# Mutating a minibinder against bacterial acylphosphatase

Target, a bacterial acylphosphatase: MPCLHVIVHGRVQGVGFRYFARHEARQRRLTGWVRNRPDGTVEAAARGSAPDLEHWIAALRSGPPAARVDRIERDEREIAGADDEFAIVD

Starting minibinder: MTRRERAQRLLARLIREPIRRLGRLVAGSPRLRRKVAIDVPDLVHFNLARIRAAAPSLGSDEALDAEVRRHAREFTRELTIAVEARLAAQ

Predicted structure:
């Protein structure tokens, strides 16, 4: 199954974004992880079916109510830890 | 007071003691203290957003309060599990 790496830019830290991203991923049975980066972005990796990944990205684009998502960088690549149950990591 | 304000006040009241207890549990670990300080606001935002999404279908203050109490328990469980797992790994 495809594996995506994403970087989310905007007002996305301190607004519940990581918990939102995990909730949406687990609803779609995606594996992977999400973390805050020191530069203020949120980084994630996810694996699953292409339709489920597209629905997940659409959810991230909307974000939780307190977030403002300005841009999502995405690419398909293999990434360590992407096959584990979706978790918030450090 | 608005239903939004009611929900926020009740949630804050219900999670205060669990947060204090977790603060005592992690007092000897600067890394875990920082994790709690970062994750608590995120979890509050996440749970308030879910309460707000459910609120239109809740026809009374009693039903709203019950929903808030459910999310306070989920908040407490989520944060406690995450902290205890990291303490056990040390």
């Amino acid at each position: 199954m495809p594996c995506l790496h994403v970087i989310v830019h905007g007002r996305v830290q301190g607004v519940g974004f990581r918990y939102f991203a995990r909730h949406e991923a687990r609803q779609r049975r995606l594996t992977g992880w999400v973390r805050n980066r020191p530069d203020g972005t949120v980084e994630a990796a996810a694996r699953g079916s292409a339709p489920d990944l597209e629905h997940w990205i659409a959810a991230l684009r909307s974000g939780p109510p307190a977030a403002r998502v300005d841009r999502i960088e995405r690419d398909e690549r293999e990434i360590a830890g992407a096959d584990d149950e979706f978790a918030i990591v450090d | 007071m608005t239903r939004r304000e009611r929900a926020q006040r009740l949630l804050a009241r219900l999670i205060r003691e669990p947060i204090r207890r977790l603060g005592r549990l992690v007092a000897g670990s600067p890394r875990l203290r920082r994790k709690v300080a970062i994750d608590v606001p995120d979890l509050v935002h996440f749970n308030l957003a879910r309460i707000r999404a459910a609120a239109p279908s809740l026809g009374s203050d009693e039903a709203l309060d019950a929903e808030v109490r459910r999310h306070a328990r989920e908040f407490t469980r989520e944060l406690t599990i995450a902290v205890e797992a990291r303490l056990a790994a040390q």

All structures and binding outcomes here are computed predictions, and none has been measured.

## Mutant 1: I38M and H45Y

Both mutations lie in binder helix 2, where I38 grazes target R18 and N36, and H45 rests against target V15. The pair is predicted to improve binding, and this mutant becomes the parent sequence.

Y45 keeps the V15 contact and reaches target A66, while M38 adds a faint touch on target G14. Elsewhere, binder R86 now sits near the like-charged target R18. Broader coverage of the target's loops may explain the gain, though neither mutation can be credited alone.

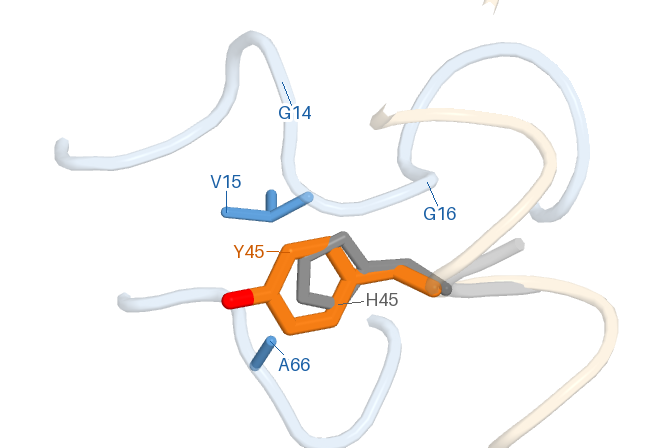
H45Y, with the old side chain in gray, the new one in orange, and target G14, V15, G16 and A66 in blue. These views use one predicted model apiece and draw its polar contacts as dashes; the discussion ignores those that don't recur across predictions.

## Mutant 2: L43T and F46G

In helix 2, L43 leans on target Y19, and F46 lies across Y19, F20 and H23 of a target helix. The modelled interaction gets much weaker, so the parent sequence is kept.

No reliable bound arrangement emerges. Glycine removes the ring and threonine is shorter and more polar than leucine, which probably leaves the target's aromatic patch poorly covered.

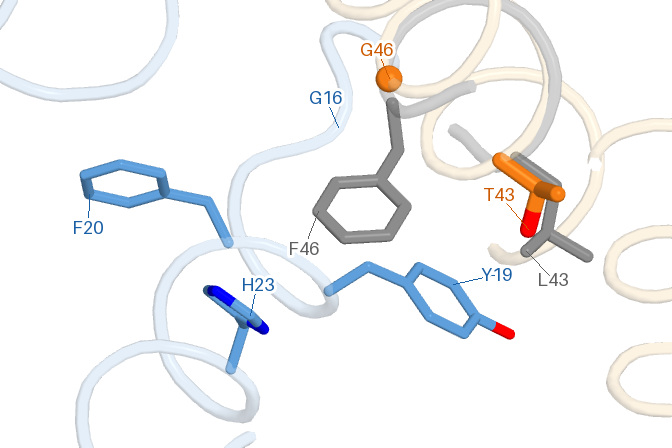
L43T and F46G, overlaid on the parent pose, with target G16, Y19, F20 and H23.

## Mutant 3: Y45S and R50S

Further along helix 2, Y45 contacts target V15 and A66, and R50 just brushes target H23. The two serines are expected to reduce affinity and are not carried forward.

S45 still touches V15 but loses A66, and S50 makes no lasting contact. The short side chains probably bury less surface, and serine also tends to support a helix poorly.

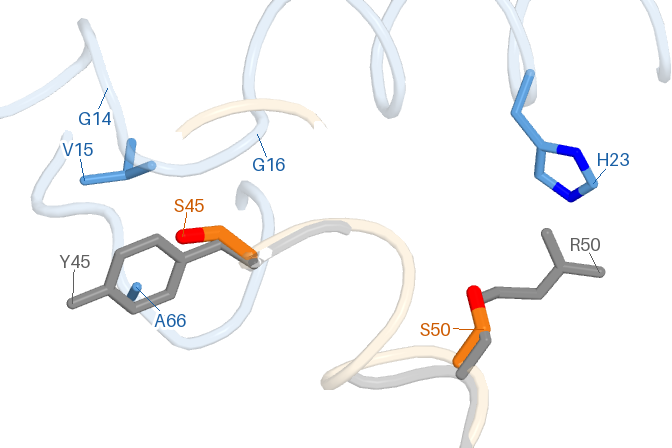
Y45S and R50S with target V15, H23 and A66.

## Mutant 4: D39G and D42L

Both helix 2 aspartates form salt bridges with target R18. D42 also hydrogen-bonds to the backbone of target G14, V15 and G16, and sits against target Y19. The predicted effect is strongly negative, and the parent sequence stands.

The mutant cannot be placed on the target with any certainty. Consecutive backbone NH groups in a loop make a good nest for a carboxylate, and leucine cannot accept their hydrogen bonds. Losing these bonds along with both charges is the likely cause.

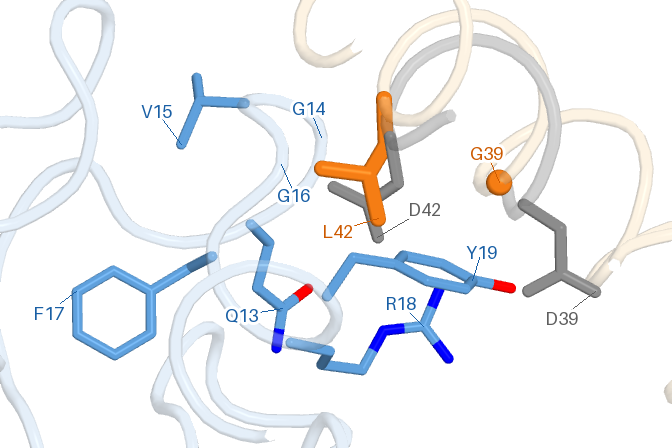
D39G and D42L, overlaid on the parent pose, with target Q13 through Y19.

## Mutant 5: R86Y

R86, in helix 3, forms a salt bridge with target D90 but also lies near the positive target R18. Predicted binding is essentially unchanged, and the parent sequence retains arginine.

Y86 rests against D90. Binder D39 gains a hydrogen bond to target Y19, binder E78 loses its contact with that ring, and binder K35 comes near R18. Gains and losses may cancel, and the salt bridge from position 86 appears dispensable.

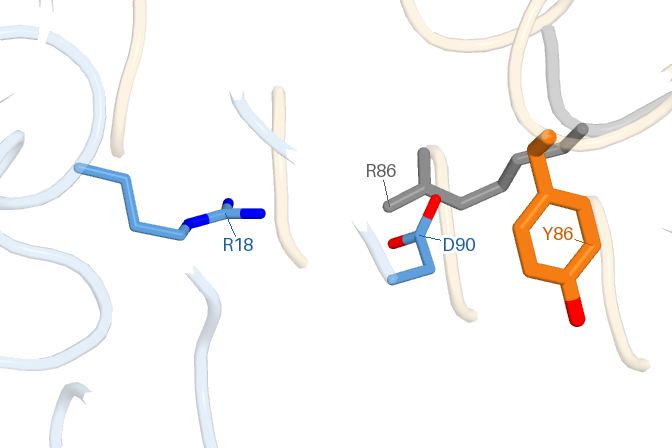
R86Y with target R18 and D90.

## Mutant 6: M1L

M1, in the loop at the binder's N terminus, has no persistent contact with the target. The predicted effect is neutral, and the mutation is not adopted.

L1 is equally uninvolved, as seems natural for a position away from the interface. Binder R50 settles against target H23, with no evident benefit.

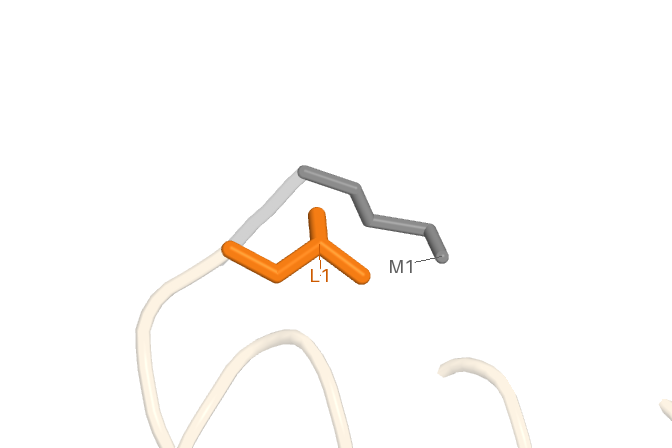
M1L, with no target residue near enough to be drawn.

## Mutant 7: F46M and A82W

F46 in helix 2 covers target Y19, F20 and H23, while A82 in helix 3 only skims Y19. Together the mutations are predicted to impair binding severely, leaving the parent sequence in place.

There is no dependable model of the contacts. Methionine may be a poor substitute for a flat ring among aromatic residues, or tryptophan may crowd the space beside Y19.

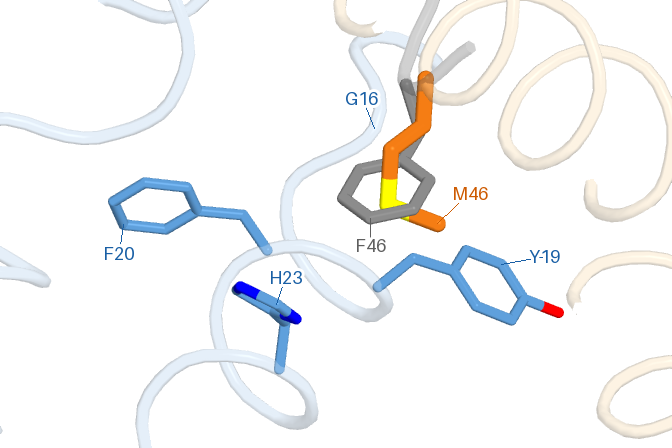
F46M with target G16, Y19, F20 and H23.

## Mutant 8: L43F and F46Y

Binder L43 and F46 share target Y19, and F46 also meets target F20 and H23. A large loss of affinity is expected, and neither mutation is kept.

The binder has no well-defined position on the target. Both new side chains are aromatic but larger than the old ones, which suggests that fit matters here as well as chemical class.

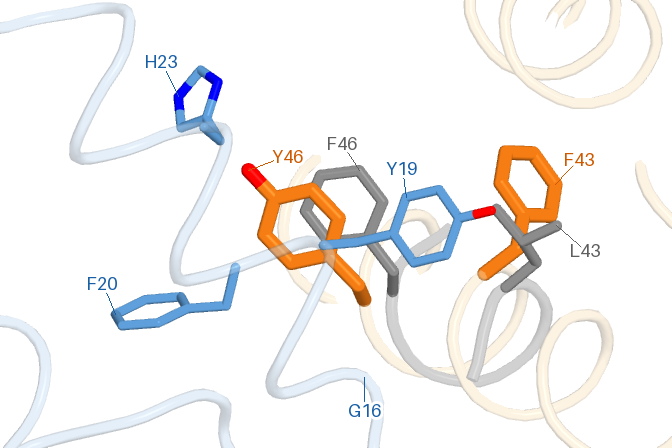
L43F and F46Y with target G16, Y19, F20 and H23.

## Mutant 9: D39P and E78D

D39 in helix 2 pairs with target R18, while E78 in helix 3 pairs with target R22 and lies along target Y19. The modelled interaction weakens sharply, so the parent sequence stays.

No trustworthy complex is obtained. Proline removes a charge and may distort helix 2, and the shorter aspartate may struggle to reach R22. Their contributions cannot be separated.

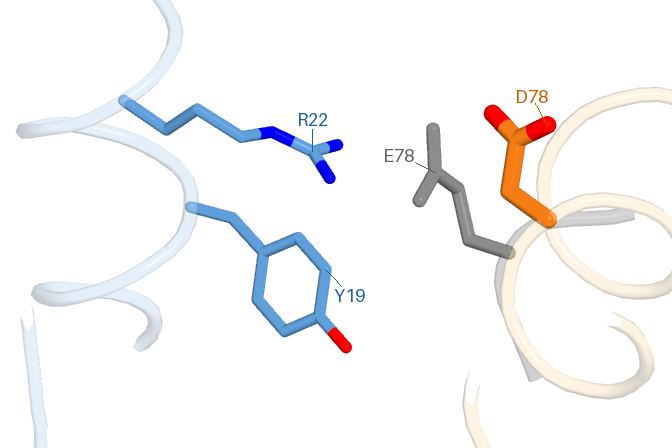
E78D, overlaid on the parent pose, with target Y19 and R22.

## Mutant 10: M38T and D42W

Binder M38 lightly touches target G14, R18 and N36. One turn along helix 2, D42 engages the target's G14–G16 backbone, R18 and Y19. This mutant is expected to reduce affinity greatly and is set aside.

Its binding geometry is unresolved. Tryptophan is bulky and uncharged, so it probably cannot occupy the carboxylate's site, although β-branched T38 could also strain the helix.

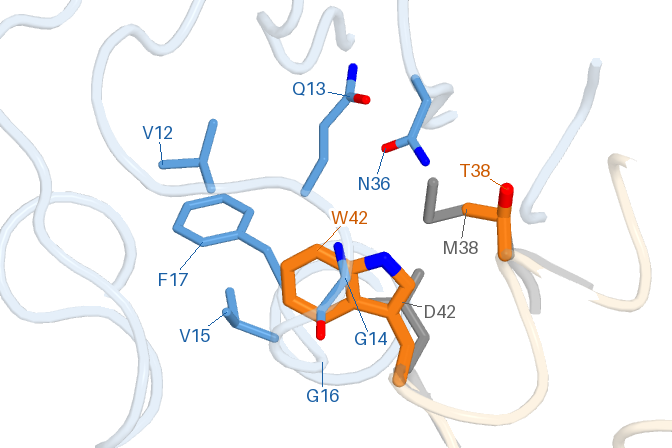
M38T and D42W, overlaid on the parent pose, with target V12 through F17 and N36.

## Mutant 11: A82Y and R86K

In helix 3, A82 makes glancing contact with target Y19, and R86 bridges to target D90 close to target R18. The predicted effect is negative and large, and the parent sequence is unchanged.

Y82 hydrogen-bonds to D90, while K86 holds no stable contact. Binder D39 gains a hydrogen bond to Y19, and binder E78 loses its contact with that ring. The neutral R86Y mutant shows those same two shifts and also gives up the salt bridge, so bulk at position 82 is the likelier problem.

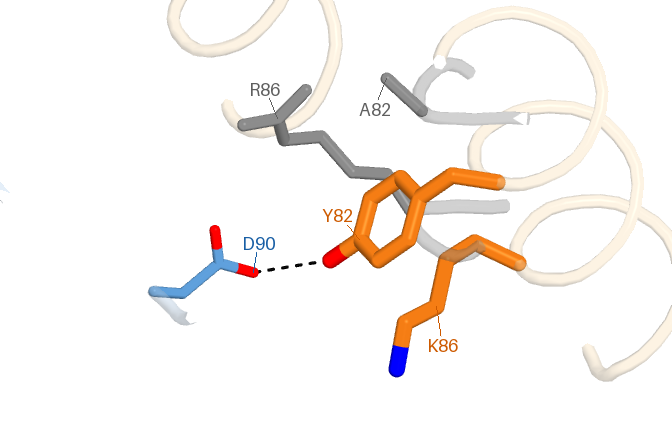
A82Y and R86K with target D90, the parent binder overlaid on the mutant's pose.

## Mutant 12: D42P and L43V

Binder D42 holds the target's G14–G16 loop and R18, and both it and its neighbour L43 touch target Y19. Binding is predicted to be badly impaired, and both mutations are dropped.

The modelling settles on no clear pose. Proline lacks the carboxylate and probably disrupts helix 2 at the heart of the interface, which obscures any effect of valine.

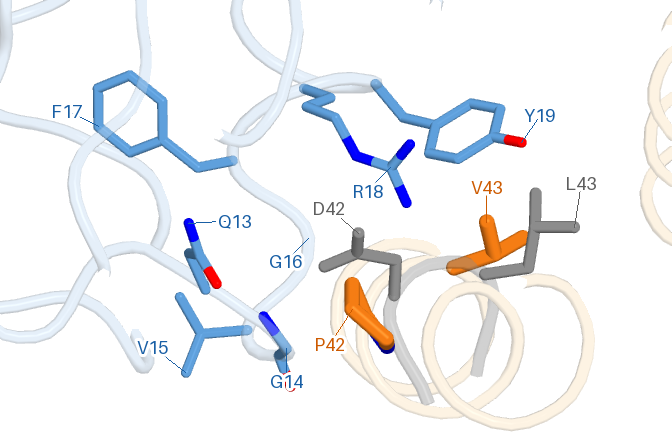
D42P and L43V, overlaid on the parent pose, with target Q13 through Y19.

## Mutant 13: Y45H and A55F

Binder Y45 sits against target V15 and A66, while A55, later in helix 2, has no regular target partner. The modelled interaction gets stronger, making this the parent sequence, with M38, H45 and F55.

The restored histidine touches both V15 and A66, and F55 makes no sustained target contact, so the contacts do not explain the gain. Tyrosine at position 45 is evidently not needed to reach A66.

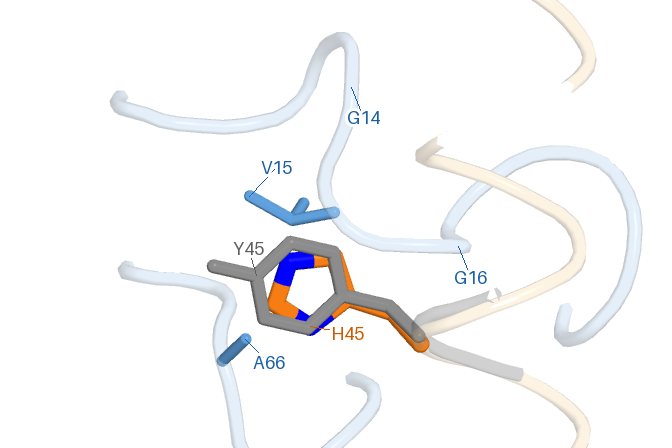
Y45H with target G14, V15, G16 and A66.

## Mutant 14: P41A

P41 lies within helix 2 and only just reaches target G14. Alanine here is expected to enhance affinity, and it joins the parent sequence.

A41 fits against G14. Binder M38 gains contact with target Q13 and binder R50 with target H23, while binder K35 loses its packing against target D90 but keeps the salt bridge. Replacing proline restores a backbone NH, which may regularize the helix and seat it closer to the target loop.

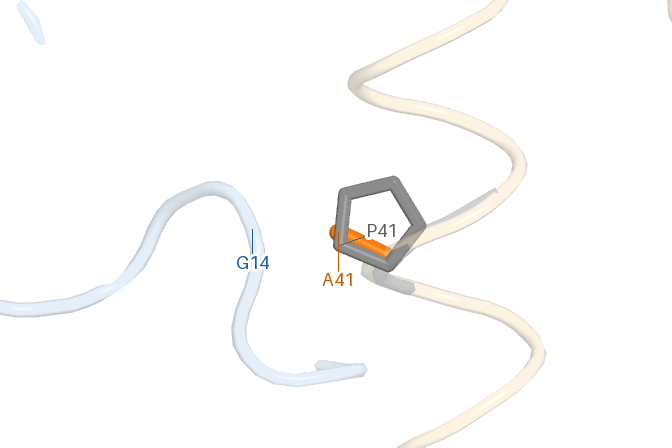
P41A with target G14.

## Mutant 15: D39F

D39 in helix 2 forms a salt bridge with target R18. This single mutation is predicted to impair binding heavily, so the parent sequence keeps aspartate.

No credible docked structure results. Glycine, proline and phenylalanine all remove the negative charge here, and all appear in mutants with large predicted losses. Pairing with R18 therefore seems important, though the ring's bulk may add to the penalty.

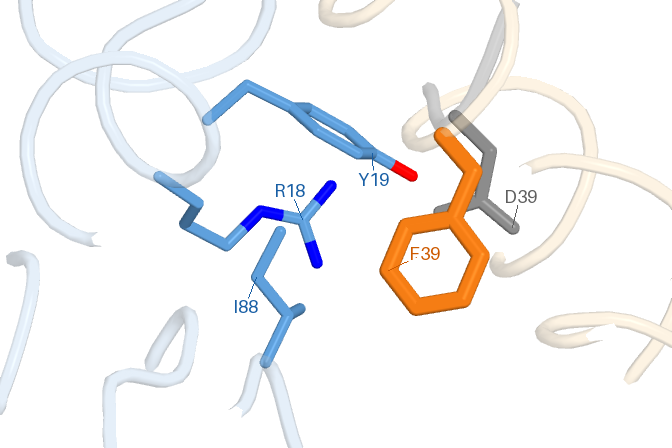
D39F with target R18, Y19 and I88.

## Mutant 16: L43F

Binder L43 presses against target Y19. With phenylalanine, the modelled interaction becomes far weaker, and leucine stays.

F43 still contacts Y19, but binder E78 loses its packing on that ring and binder R50 no longer rests on target H23. The larger side chain seems to disturb the surrounding fit. L43F could thus account for much of the loss in mutant 8, leaving the effect of F46Y open.

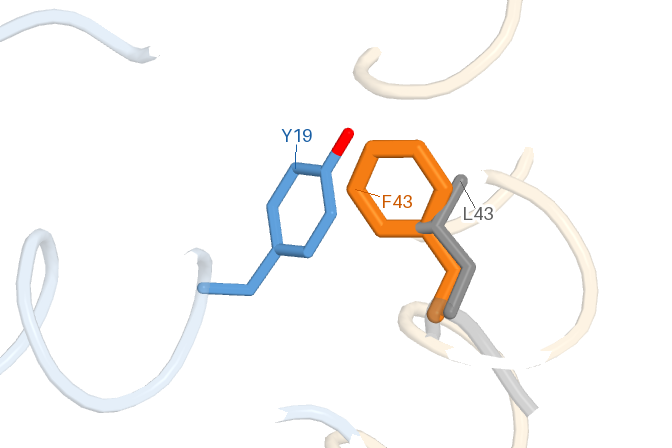
L43F with target Y19.

## Mutant 17: D42Y

Binder D42 hydrogen-bonds to the target's G14–G16 backbone, pairs with target R18 and touches target Y19. Tyrosine is expected to reduce affinity steeply and is not retained.

The complex is too uncertain for its contacts to be read. With no accompanying mutation, the loss belongs to position 42. The leucine, tryptophan and proline mutants are also consistent with a site that needs a small, negatively charged hydrogen-bond acceptor.

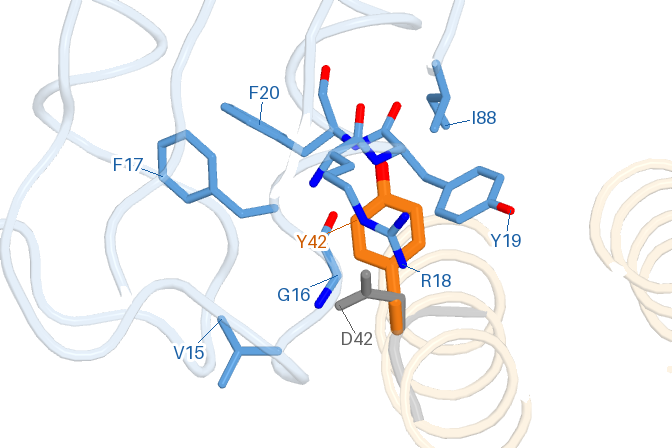
D42Y, overlaid on the parent pose, with target V15 through F20 and I88.

## Mutant 18: A41N and L43V

In helix 2, A41 lies against target G14 and L43 against target Y19. The predicted effect is strongly negative, so the parent sequence remains.

N41 and V43 keep those partners, and binder R50 gains a hydrogen bond to target H23, so the contacts offer no clear explanation. Asparagine and valine both favor helices less than the residues they replace, which may unsettle helix 2.

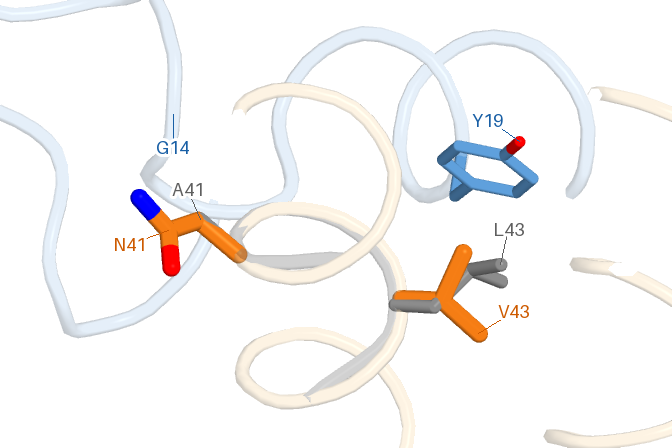
A41N and L43V with target G14 and Y19.

## The final sequence and what the target wants

The best design overall is mutant 14, which differs from the start by I38M, P41A and A55F. It is predicted to bind far better than the starting minibinder, and its interface is modelled with confidence.

Final minibinder: MTRRERAQRLLARLIREPIRRLGRLVAGSPRLRRKVAMDVADLVHFNLARIRAAFPSLGSDEALDAEVRRHAREFTRELTIAVEARLAAQ

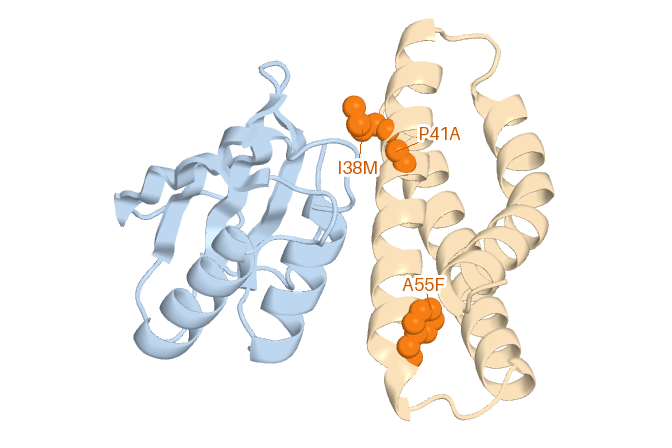
The final complex, with the target in pale blue, the binder in pale orange, and the I38M, P41A and A55F side chains as orange spheres.

The predictions favor a helix that presents acidic side chains to the target's G14–G16 loop and R18. Binder D42 engages both, and D39 also pairs with R18. Replacing either alone with an aromatic residue brings a large predicted loss.

Next to this polar site, target Y19, F20 and H23 appear to want closely fitted hydrophobic cover, supplied by binder L43 and F46. Leucine is clearly preferred to phenylalanine at position 43, while the case for F46 rests on its contacts and on double mutants.

Around this core, the predictions favor alanine over proline at binder position 41, facing target G14. A histidine or tyrosine ring at position 45 can span target V15 and A66. Binder M38 and F55 each arrive in a favorable pair, so their own contributions are unknown. At the edges, binder E78 pairs with target R22, and binder K35 and R86 with target D90, though position 86 tolerates tyrosine.

The modelled results argue against removing either central aspartate, reshaping the side chains at positions 43 and 46, or placing helix-disrupting residues in the contact stretch of helix 2. Large rings at binder position 82 are probably best avoided as well.